Interviewer: The target is a DUF4242 domain-containing protein from an unclassified Mesorhizobium.

Target sequence: MQKYIIERAIPKVGTFEREQLREASRVSNTVLAELGPEIQWVESFVAEDKTFCVYLAKDEEIIQRHAKMSGFPATKITQVKRLFDPTTAHAGA

Starting binder: SNLEKIIEANLSFIRLLYRFVMDNSDGDDGDDDDAEALLEYIEEMQNNFFSFLEEVEEERRRRRRR

Computed backbone of the complex, before any changes:
């Protein structure tokens, strides 16, 4: 499974409240249940007019199918090759 | 069925978004450009979903003809 960041252009998504995000999550989860184990939603970050959604998936094609079935756009799909964070320096502390 | 759940979830979310747009455009803090942009997104979401439903119905018709 590969890690992907999906950018979704959604005007004013930053103004969505808990109720809108809850229902969006329910749509996504219902589609994920249909698609099976080759795609997993990890988390999403909500900006003013787009989201950055983190997925684990077999390939881009299943991500695009999820977008079609859910109606959420997949404006740009970027494969994550590597992660690093403050703990990456841990051995140097 | 999963398809029925997907359909119900999509319709529920679309109705919620329309309500959200109407509530935010009722002249208190609404911006007509923001409401218009979000309405265009909702229409795009509906079209994408209806395209999916047409695909499912087309596949069912092919199975019946075999």
């Amino acid at each position: 499974m590969q890690k992907y960041i999906i950018e979704r252009a959604i005007p004013k998504v930053g103004t969505f409240e808990r109720e809108q995000l809850r229902e969006a999550s329910r749509v996504s989860n219902t589609v994920l249940a249909e698609l099976g184990p080759e795609i997993q939603w990890v988390e999403s970050f909500v900006a003013e007019d787009k989201t950055f959604c983190v997925y684990l998936a077999k390939d881009e094609e299943i991500i695009q199918r999820h977008a079609k079935m859910s109606g959420f756009p997949a404006t740009k799909i970027t494969q994550v090759k590597r992660l690093f964070d403050p703990t990456t320096a841990h051995a140097g502390a | 069925s999963n398809l029925e759940k997907i359909i119900e979830a999509n319709l529920s979310f679309i109705r919620l978004l329309y309500r959200f747009v109407m509530d935010n455009s009722d002249g208190d803090d609404g911006d007509d450009d923001d409401a218009e942009a979000l309405l265009e997104y909702i229409e795009e979401m509906q079209n994408n979903f209806f395209s999916f439903l047409e695909e499912v119905e087309e596949e069912r018709r092919r199975r019946r003809r075999r």

Designer: All structures and binding outcomes here are computed, not measured.

Interviewer: The first design swaps binder Asn2 to Arg and Leu16 to Ala, both in helix 1. Asn2 hydrogen-bonds to target Glu34, and Leu16 rests on target Glu19, Gln20 and Glu23. Is my colleague right to expect poorer binding?

Designer: No, predicted binding is stronger, making this the reference. Arg2 forms a salt bridge with target Glu34, Ala16 makes a backbone hydrogen bond to target Gln20, and binder Arg19 pairs with target Glu19. Charge pairing and a closer fit may both help.

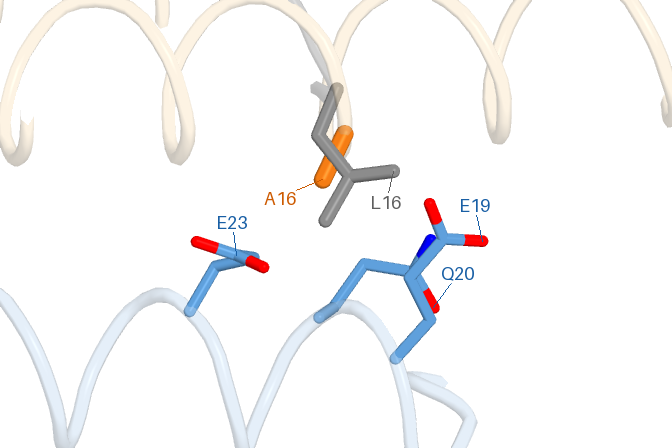
Binder Leu16 to Ala beside target Glu19, Gln20 and Glu23, with the old side chain gray, the new orange and the target blue. Each close-up shows one of several predicted models, with close polar atoms joined by dashes; some don't hold up in repeat predictions, and the text doesn't count them.

Interviewer: Asn24 to Leu in helix 1 changes a residue with no steady target contact, and Ser51 to Gln in helix 2 one that grazes target Lys68. Does the binder do better?

Designer: Yes, better in the model, and both swaps stay. Neither new residue holds onto the target, though binder Asn48 gains a hydrogen bond to target Gly71's backbone. Any benefit seems indirect.

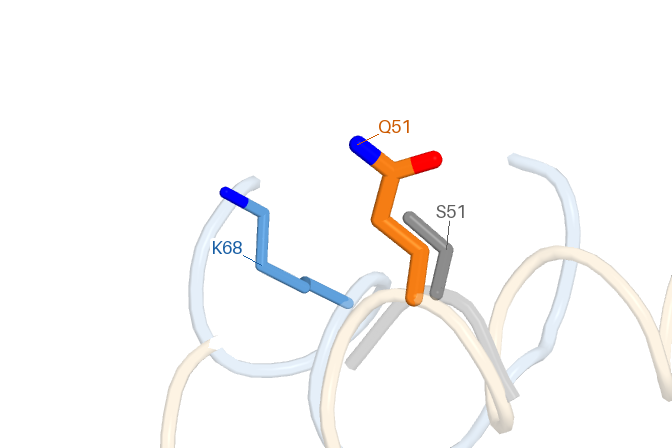
Binder Ser51 to Gln near target Lys68.

Interviewer: Take Ile6 to Leu and Leu38 to Ala. Ile6 touches target Thr30, Val31 and Glu34, and Leu38 target Pro11 and Phe16. Is binding diminished?

Designer: Yes, predicted binding falls sharply. Leu6 keeps only target Thr30, and Ala38 loses contact. Either loss of hydrophobic packing could be responsible.

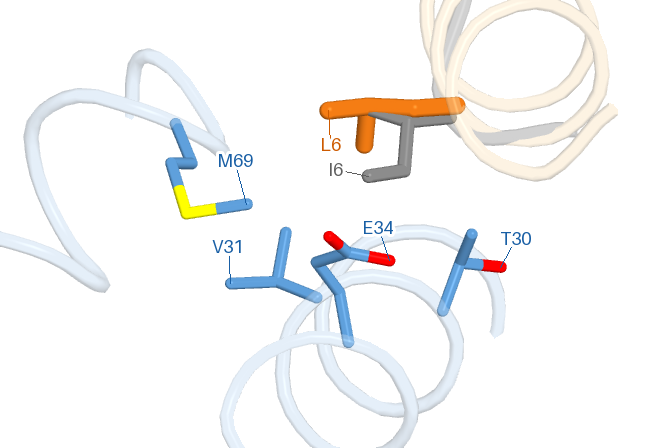
Binder Ile6 to Leu near target Thr30, Val31 and Glu34.

Interviewer: Phe52, in helix 2, lies against target Lys68 and Met69. Does Phe52 to Tyr make a weaker binder?

Designer: Not weaker, just equivalent in the prediction, so the reference stands. Tyrosine touches the same residues, and its hydroxyl apparently adds little.

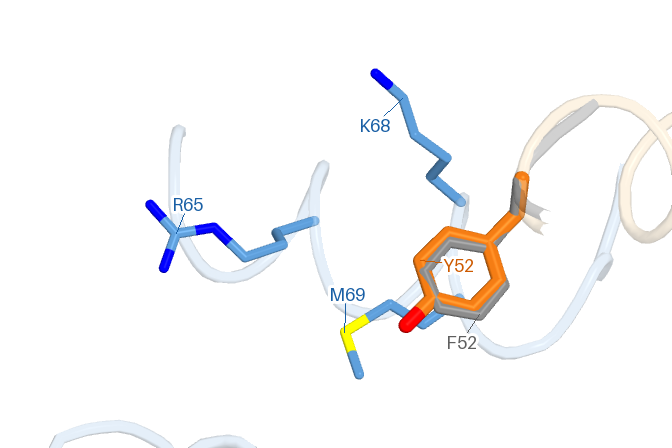
Binder Phe52 to Tyr beside target Lys68 and Met69.

Interviewer: Phe13 sits among target Glu23, Ala24, Val27 and Phe72. Which way does binding move with Phe13 to Ala, plus Phe52 to Trp at target Lys68 and Met69?

Designer: Downward, by prediction. Trp52 keeps its partners, but Ala13 reaches only target Glu23. Uncovering that hydrophobic patch is the likelier cost.

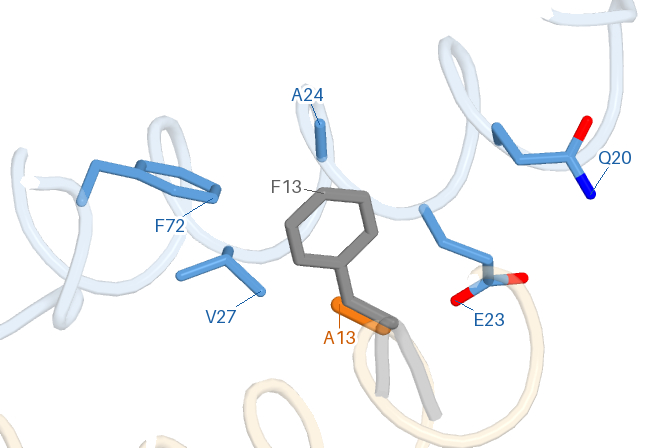
Binder Phe13 to Ala near target Glu23, Ala24, Val27 and Phe72.

Interviewer: Tyr41 covers target Ile10, Pro11 and Pro73, and Phe52 meets target Lys68 and Met69. My colleague expects poorer binding from Tyr41 to His with Phe52 to Ile. Do you?

Designer: Yes, the prediction is far poorer, with no reliable placement of the binder. Both sites may need large aromatic rings, but the swaps cannot be separated.

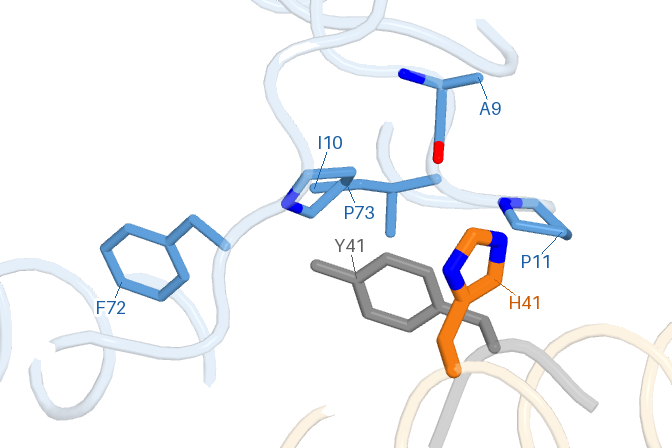
Binder Tyr41 to His, with target Ile10, Pro11 and Pro73.

Interviewer: Phe20 contacts target Thr15, Phe16 and Gln20, while Phe49 touches target Met69. Is binding better with Phe20 to Met and Phe49 to Gly?

Designer: No, it is predicted to be much worse. Met20 loses target Gln20, Gly49 loses contact, and binder Arg2's salt bridge disappears. Glycine may also destabilize helix 2.

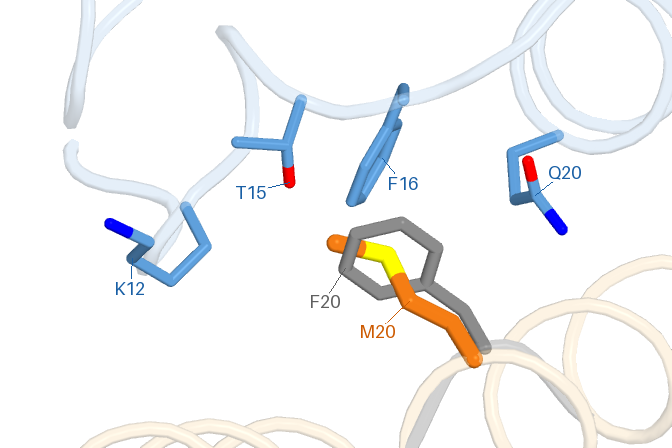
Binder Phe20 to Met near target Thr15, Phe16 and Gln20.

Interviewer: Ala37 rests on target Pro11, and Phe49 on target Met69. Do Ala37 to Val and Phe49 to Trp diminish binding?

Designer: Yes, modelled binding is diminished. Both keep their partners, but binder Glu44 and Met45 lose target Pro73 and Phe72, respectively. The added bulk may displace helix 2.

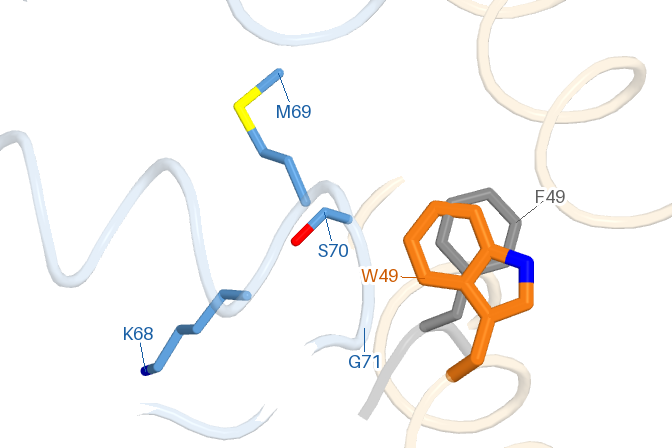
Binder Phe49 to Trp near target Met69 and Gly71.

Interviewer: Consider Ser12 to Arg, Phe20 to Ile and Phe52 to Trp. Ser12 brushes target Glu23, and the phenylalanines hold their target patches around Phe16 and Met69. Is this binder weaker?

Designer: Yes, a weaker binder is predicted. Arg12 pairs with target Glu23 but approaches the positive target Arg26. Ile20 keeps only target Gln20, while Trp52 retains its contacts. Repulsion or lost packing could outweigh the new bridge.

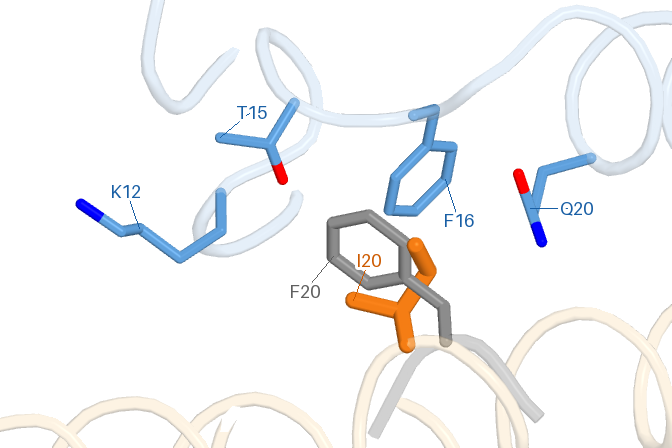
Binder Phe20 to Ile near target Thr15, Phe16 and Gln20.

Interviewer: What direction does binding take with Phe49 to Arg alone, at the contact with target Met69?

Designer: Steeply downward in the model. Arg49 finds no steady partner. Since the glycine and tryptophan designs also lost ground, this site probably suits a hydrophobic group of phenylalanine's size.

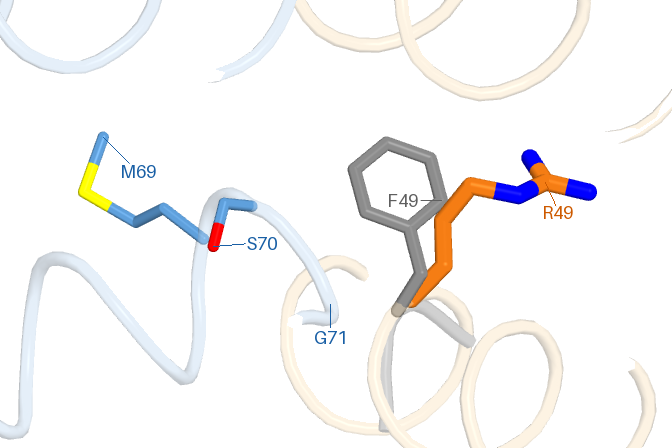
Binder Phe49 to Arg near target Met69.

Interviewer: My colleague expects poorer binding from Tyr41 to Trp, over target Ile10, Pro11 and Pro73, with Phe52 to Trp, at target Lys68 and Met69. Your opinion?

Designer: No, predicted binding is comparable, and the reference is unchanged. Both rings keep their contacts. Trp41 adds a hydrogen bond to target Ala9's backbone, while binder Asn48 loses its bond to target Gly71, perhaps an even trade.

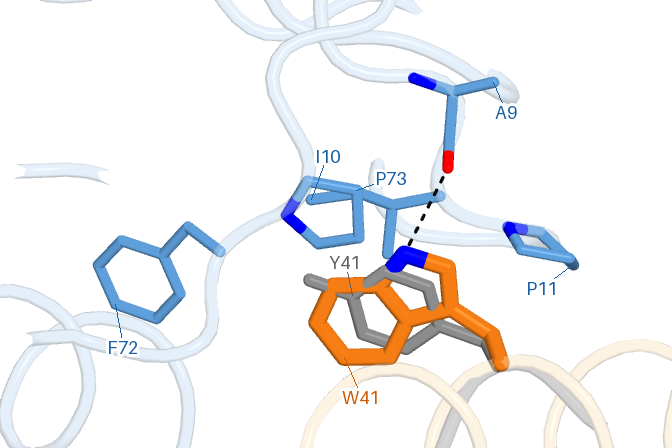
Binder Tyr41 to Trp beside target Ala9, Ile10, Pro11 and Pro73.

Interviewer: Does Phe13 to Pro, at the patch around target Val27 and Phe72, improve binding?

Designer: No, the prediction is far worse and yields no trustworthy arrangement. Proline removes the aromatic ring and lacks the backbone hydrogen a helix needs, so it probably harms both packing and fold.

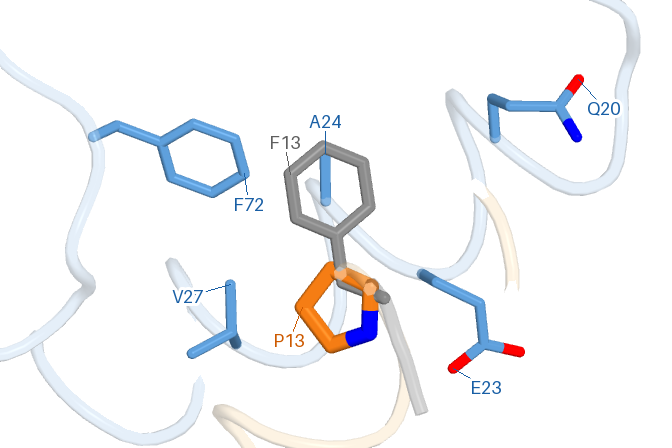
Binder Phe13 to Pro, with target Ala24, Val27 and Phe72.

Interviewer: Is binding diminished by Phe20 to Arg, where the ring meets target Thr15, Phe16 and Gln20?

Designer: No, predicted binding is enhanced, and this becomes the reference. Arg20 still lies against target Phe16 and Gln20, and adds a hydrogen bond to target Thr15's backbone and a salt bridge with target Glu17. Its long stem probably stands in for the ring while its charged tip reaches polar partners.

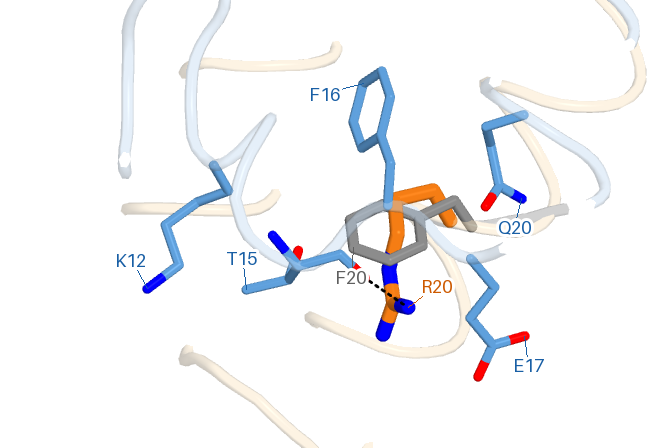
Binder Phe20 to Arg beside target Thr15, Phe16, Glu17 and Gln20.

Interviewer: Take Arg19 to Glu, Tyr41 to Trp and Met45 to Trp. Arg19 pairs with target Glu19, Tyr41 covers target Ile10, Pro11 and Pro73, and Met45 touches target Gly71 and Phe72. Is the binder weaker?

Designer: Yes, much weaker by prediction. Trp41 and Trp45 hydrogen-bond to the target backbone at Ala9 and Ser70, but the binder's new glutamate faces target Glu19. Turning attraction into repulsion is a likely cost, though Trp45's bulk could contribute.

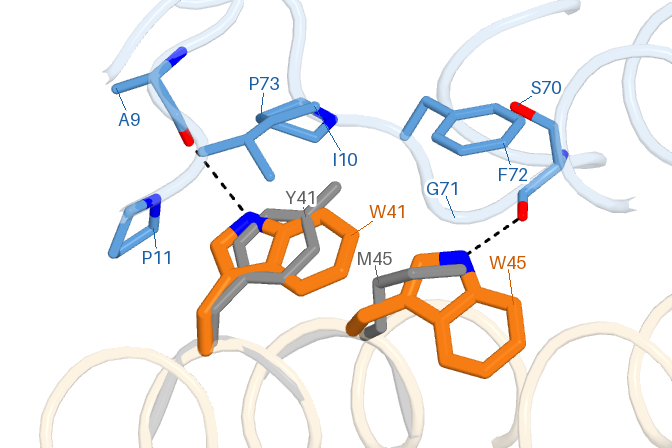
Binder Tyr41 to Trp and Met45 to Trp near target Ala9, Pro11, Ser70 and Phe72.

Interviewer: Ala16 lies against target Glu19, Gln20 and Glu23. Which way does Ala16 to Tyr move binding?

Designer: Far downward in the prediction, with no dependable bound structure. The ring probably cannot fit, consistent with the earlier gain when leucine gave way to alanine.

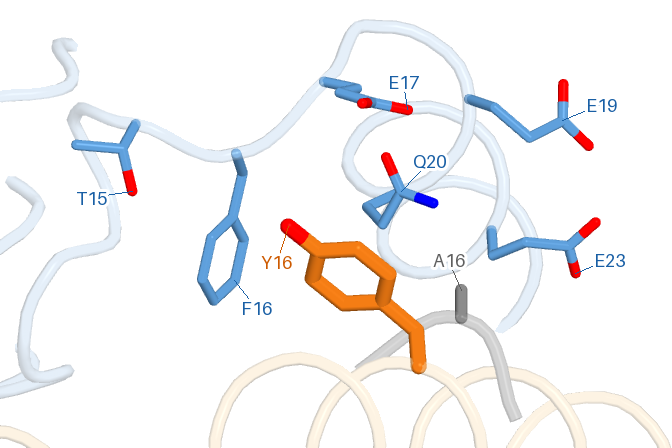
Binder Ala16 to Tyr, with target Glu19, Gln20 and Glu23.

Interviewer: Consider Ile6 to Leu, Tyr41 to Trp and Phe52 to Tyr. The old residues touch the target at Thr30 and Val31, at Ile10, Pro11 and Pro73, and at Lys68 and Met69, respectively. Is my colleague right to expect poorer binding?

Designer: No, predicted binding is stronger, and all three enter the reference. Leu6 touches only target Thr30, Tyr52 keeps its partners, and Trp41 adds the bond to target Ala9's backbone. That bond may help, but it has appeared before without a gain, so no swap earns the credit alone. Leu6's tolerance here suggests Leu38 to Ala caused the earlier drop.

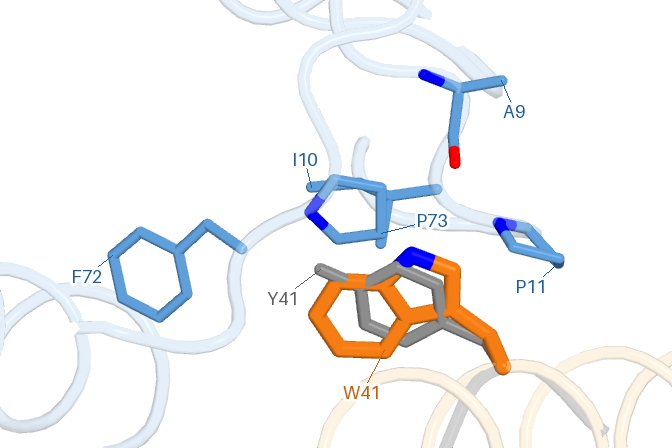
Binder Tyr41 to Trp beside target Ala9, Ile10, Pro11 and Pro73.

Interviewer: Leu6 touches target Thr30, Ala37 target Pro11, and Tyr52 target Lys68 and Met69. Is binding better with Leu6 to Lys, Ala37 to Ile and Tyr52 to Phe?

Designer: No, it is modelled as far worse. Lys6 bridges to target Glu34 while binder Arg2 loses that bridge, suggesting competition. Phe52 loses target Lys68. Ile37 still touches target Pro11 but may crowd it, as valine might have.

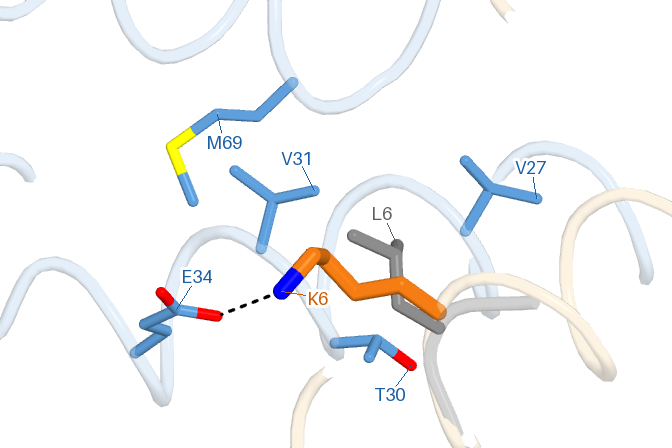
Binder Leu6 to Lys near target Thr30, Glu34 and Met69.

Interviewer: Do Leu6 to Ile, at target Thr30, and Ala9 to Lys, at target Val27, diminish binding?

Designer: Yes, in the prediction. Ile6 regains target Val31, and Lys9 touches target Arg26, Val27 and Thr30. The added contacts do not explain the decline, though lysine may be poorly placed beside a positive arginine.

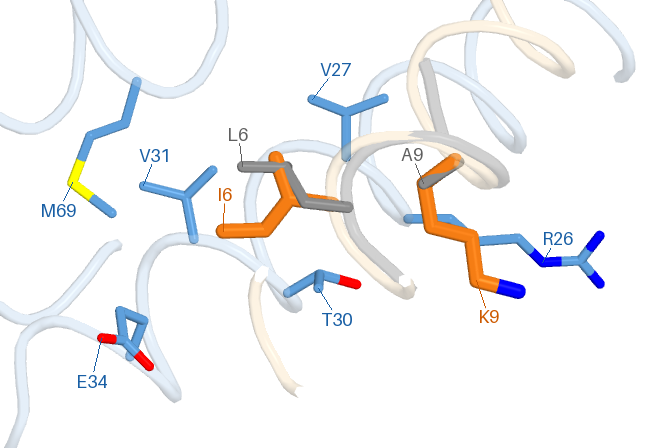
Binder Leu6 to Ile and Ala9 to Lys near target Arg26, Val27, Thr30 and Val31.

Interviewer: Arg20 engages target Thr15, Phe16, Glu17 and Gln20. Does Arg20 to Tyr make a weaker binder?

Designer: Yes, weaker in the model. Tyr20 keeps the packing and hydrogen-bonds to target Thr15, but the salt bridge with target Glu17 is gone. That suggests the charge matters.

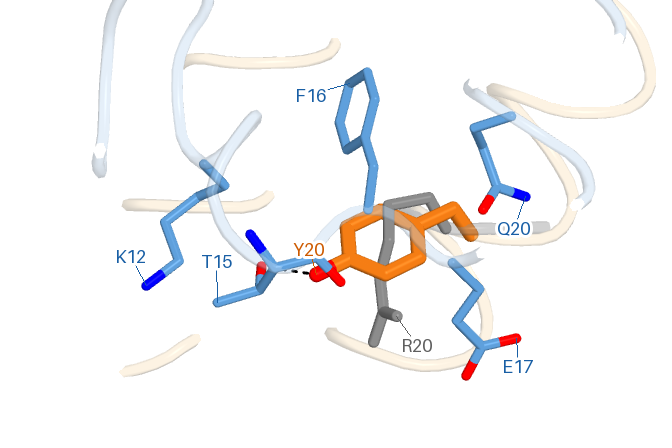
Binder Arg20 to Tyr beside target Thr15, Phe16, Glu17 and Gln20.

Interviewer: Which design comes out best?

Designer: The one carrying Arg2, Leu6, Ala16, Arg20, Leu24, Trp41, Gln51 and Tyr52. It is predicted to bind far better than the start, with a confidently modelled interface.

Its sequence: SRLEKLIEANLSFIRALYRRVMDLSDGDDGDDDDAEALLEWIEEMQNNFFQYLEEVEEERRRRRRR

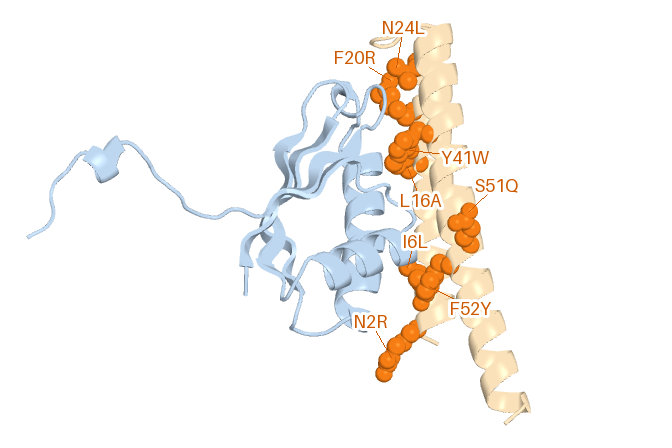
The final complex, with the target pale blue, the binder pale orange and side chains that differ from the start as orange spheres.

Interviewer: What does this target want from a binder?

Designer: The predictions favor a hydrophobic center with matched charges around it. On the binder, that means Phe13 against target Val27 and Phe72, Leu38 against target Phe16, phenylalanine at 49, and large aromatics at 41 and 52, facing target Pro11 and Met69. Arginines at binder positions 2, 19 and 20 suit target Glu34, Glu19 and Glu17, with the clearest evidence at 20.

They also favor a small residue at binder position 16, and probably at 9 and 37, where larger ones were only tried alongside other swaps. They disfavor stripping away the hydrophobic side chains, putting proline or glycine into the helices, and placing like charges together, even when a design gains contacts elsewhere.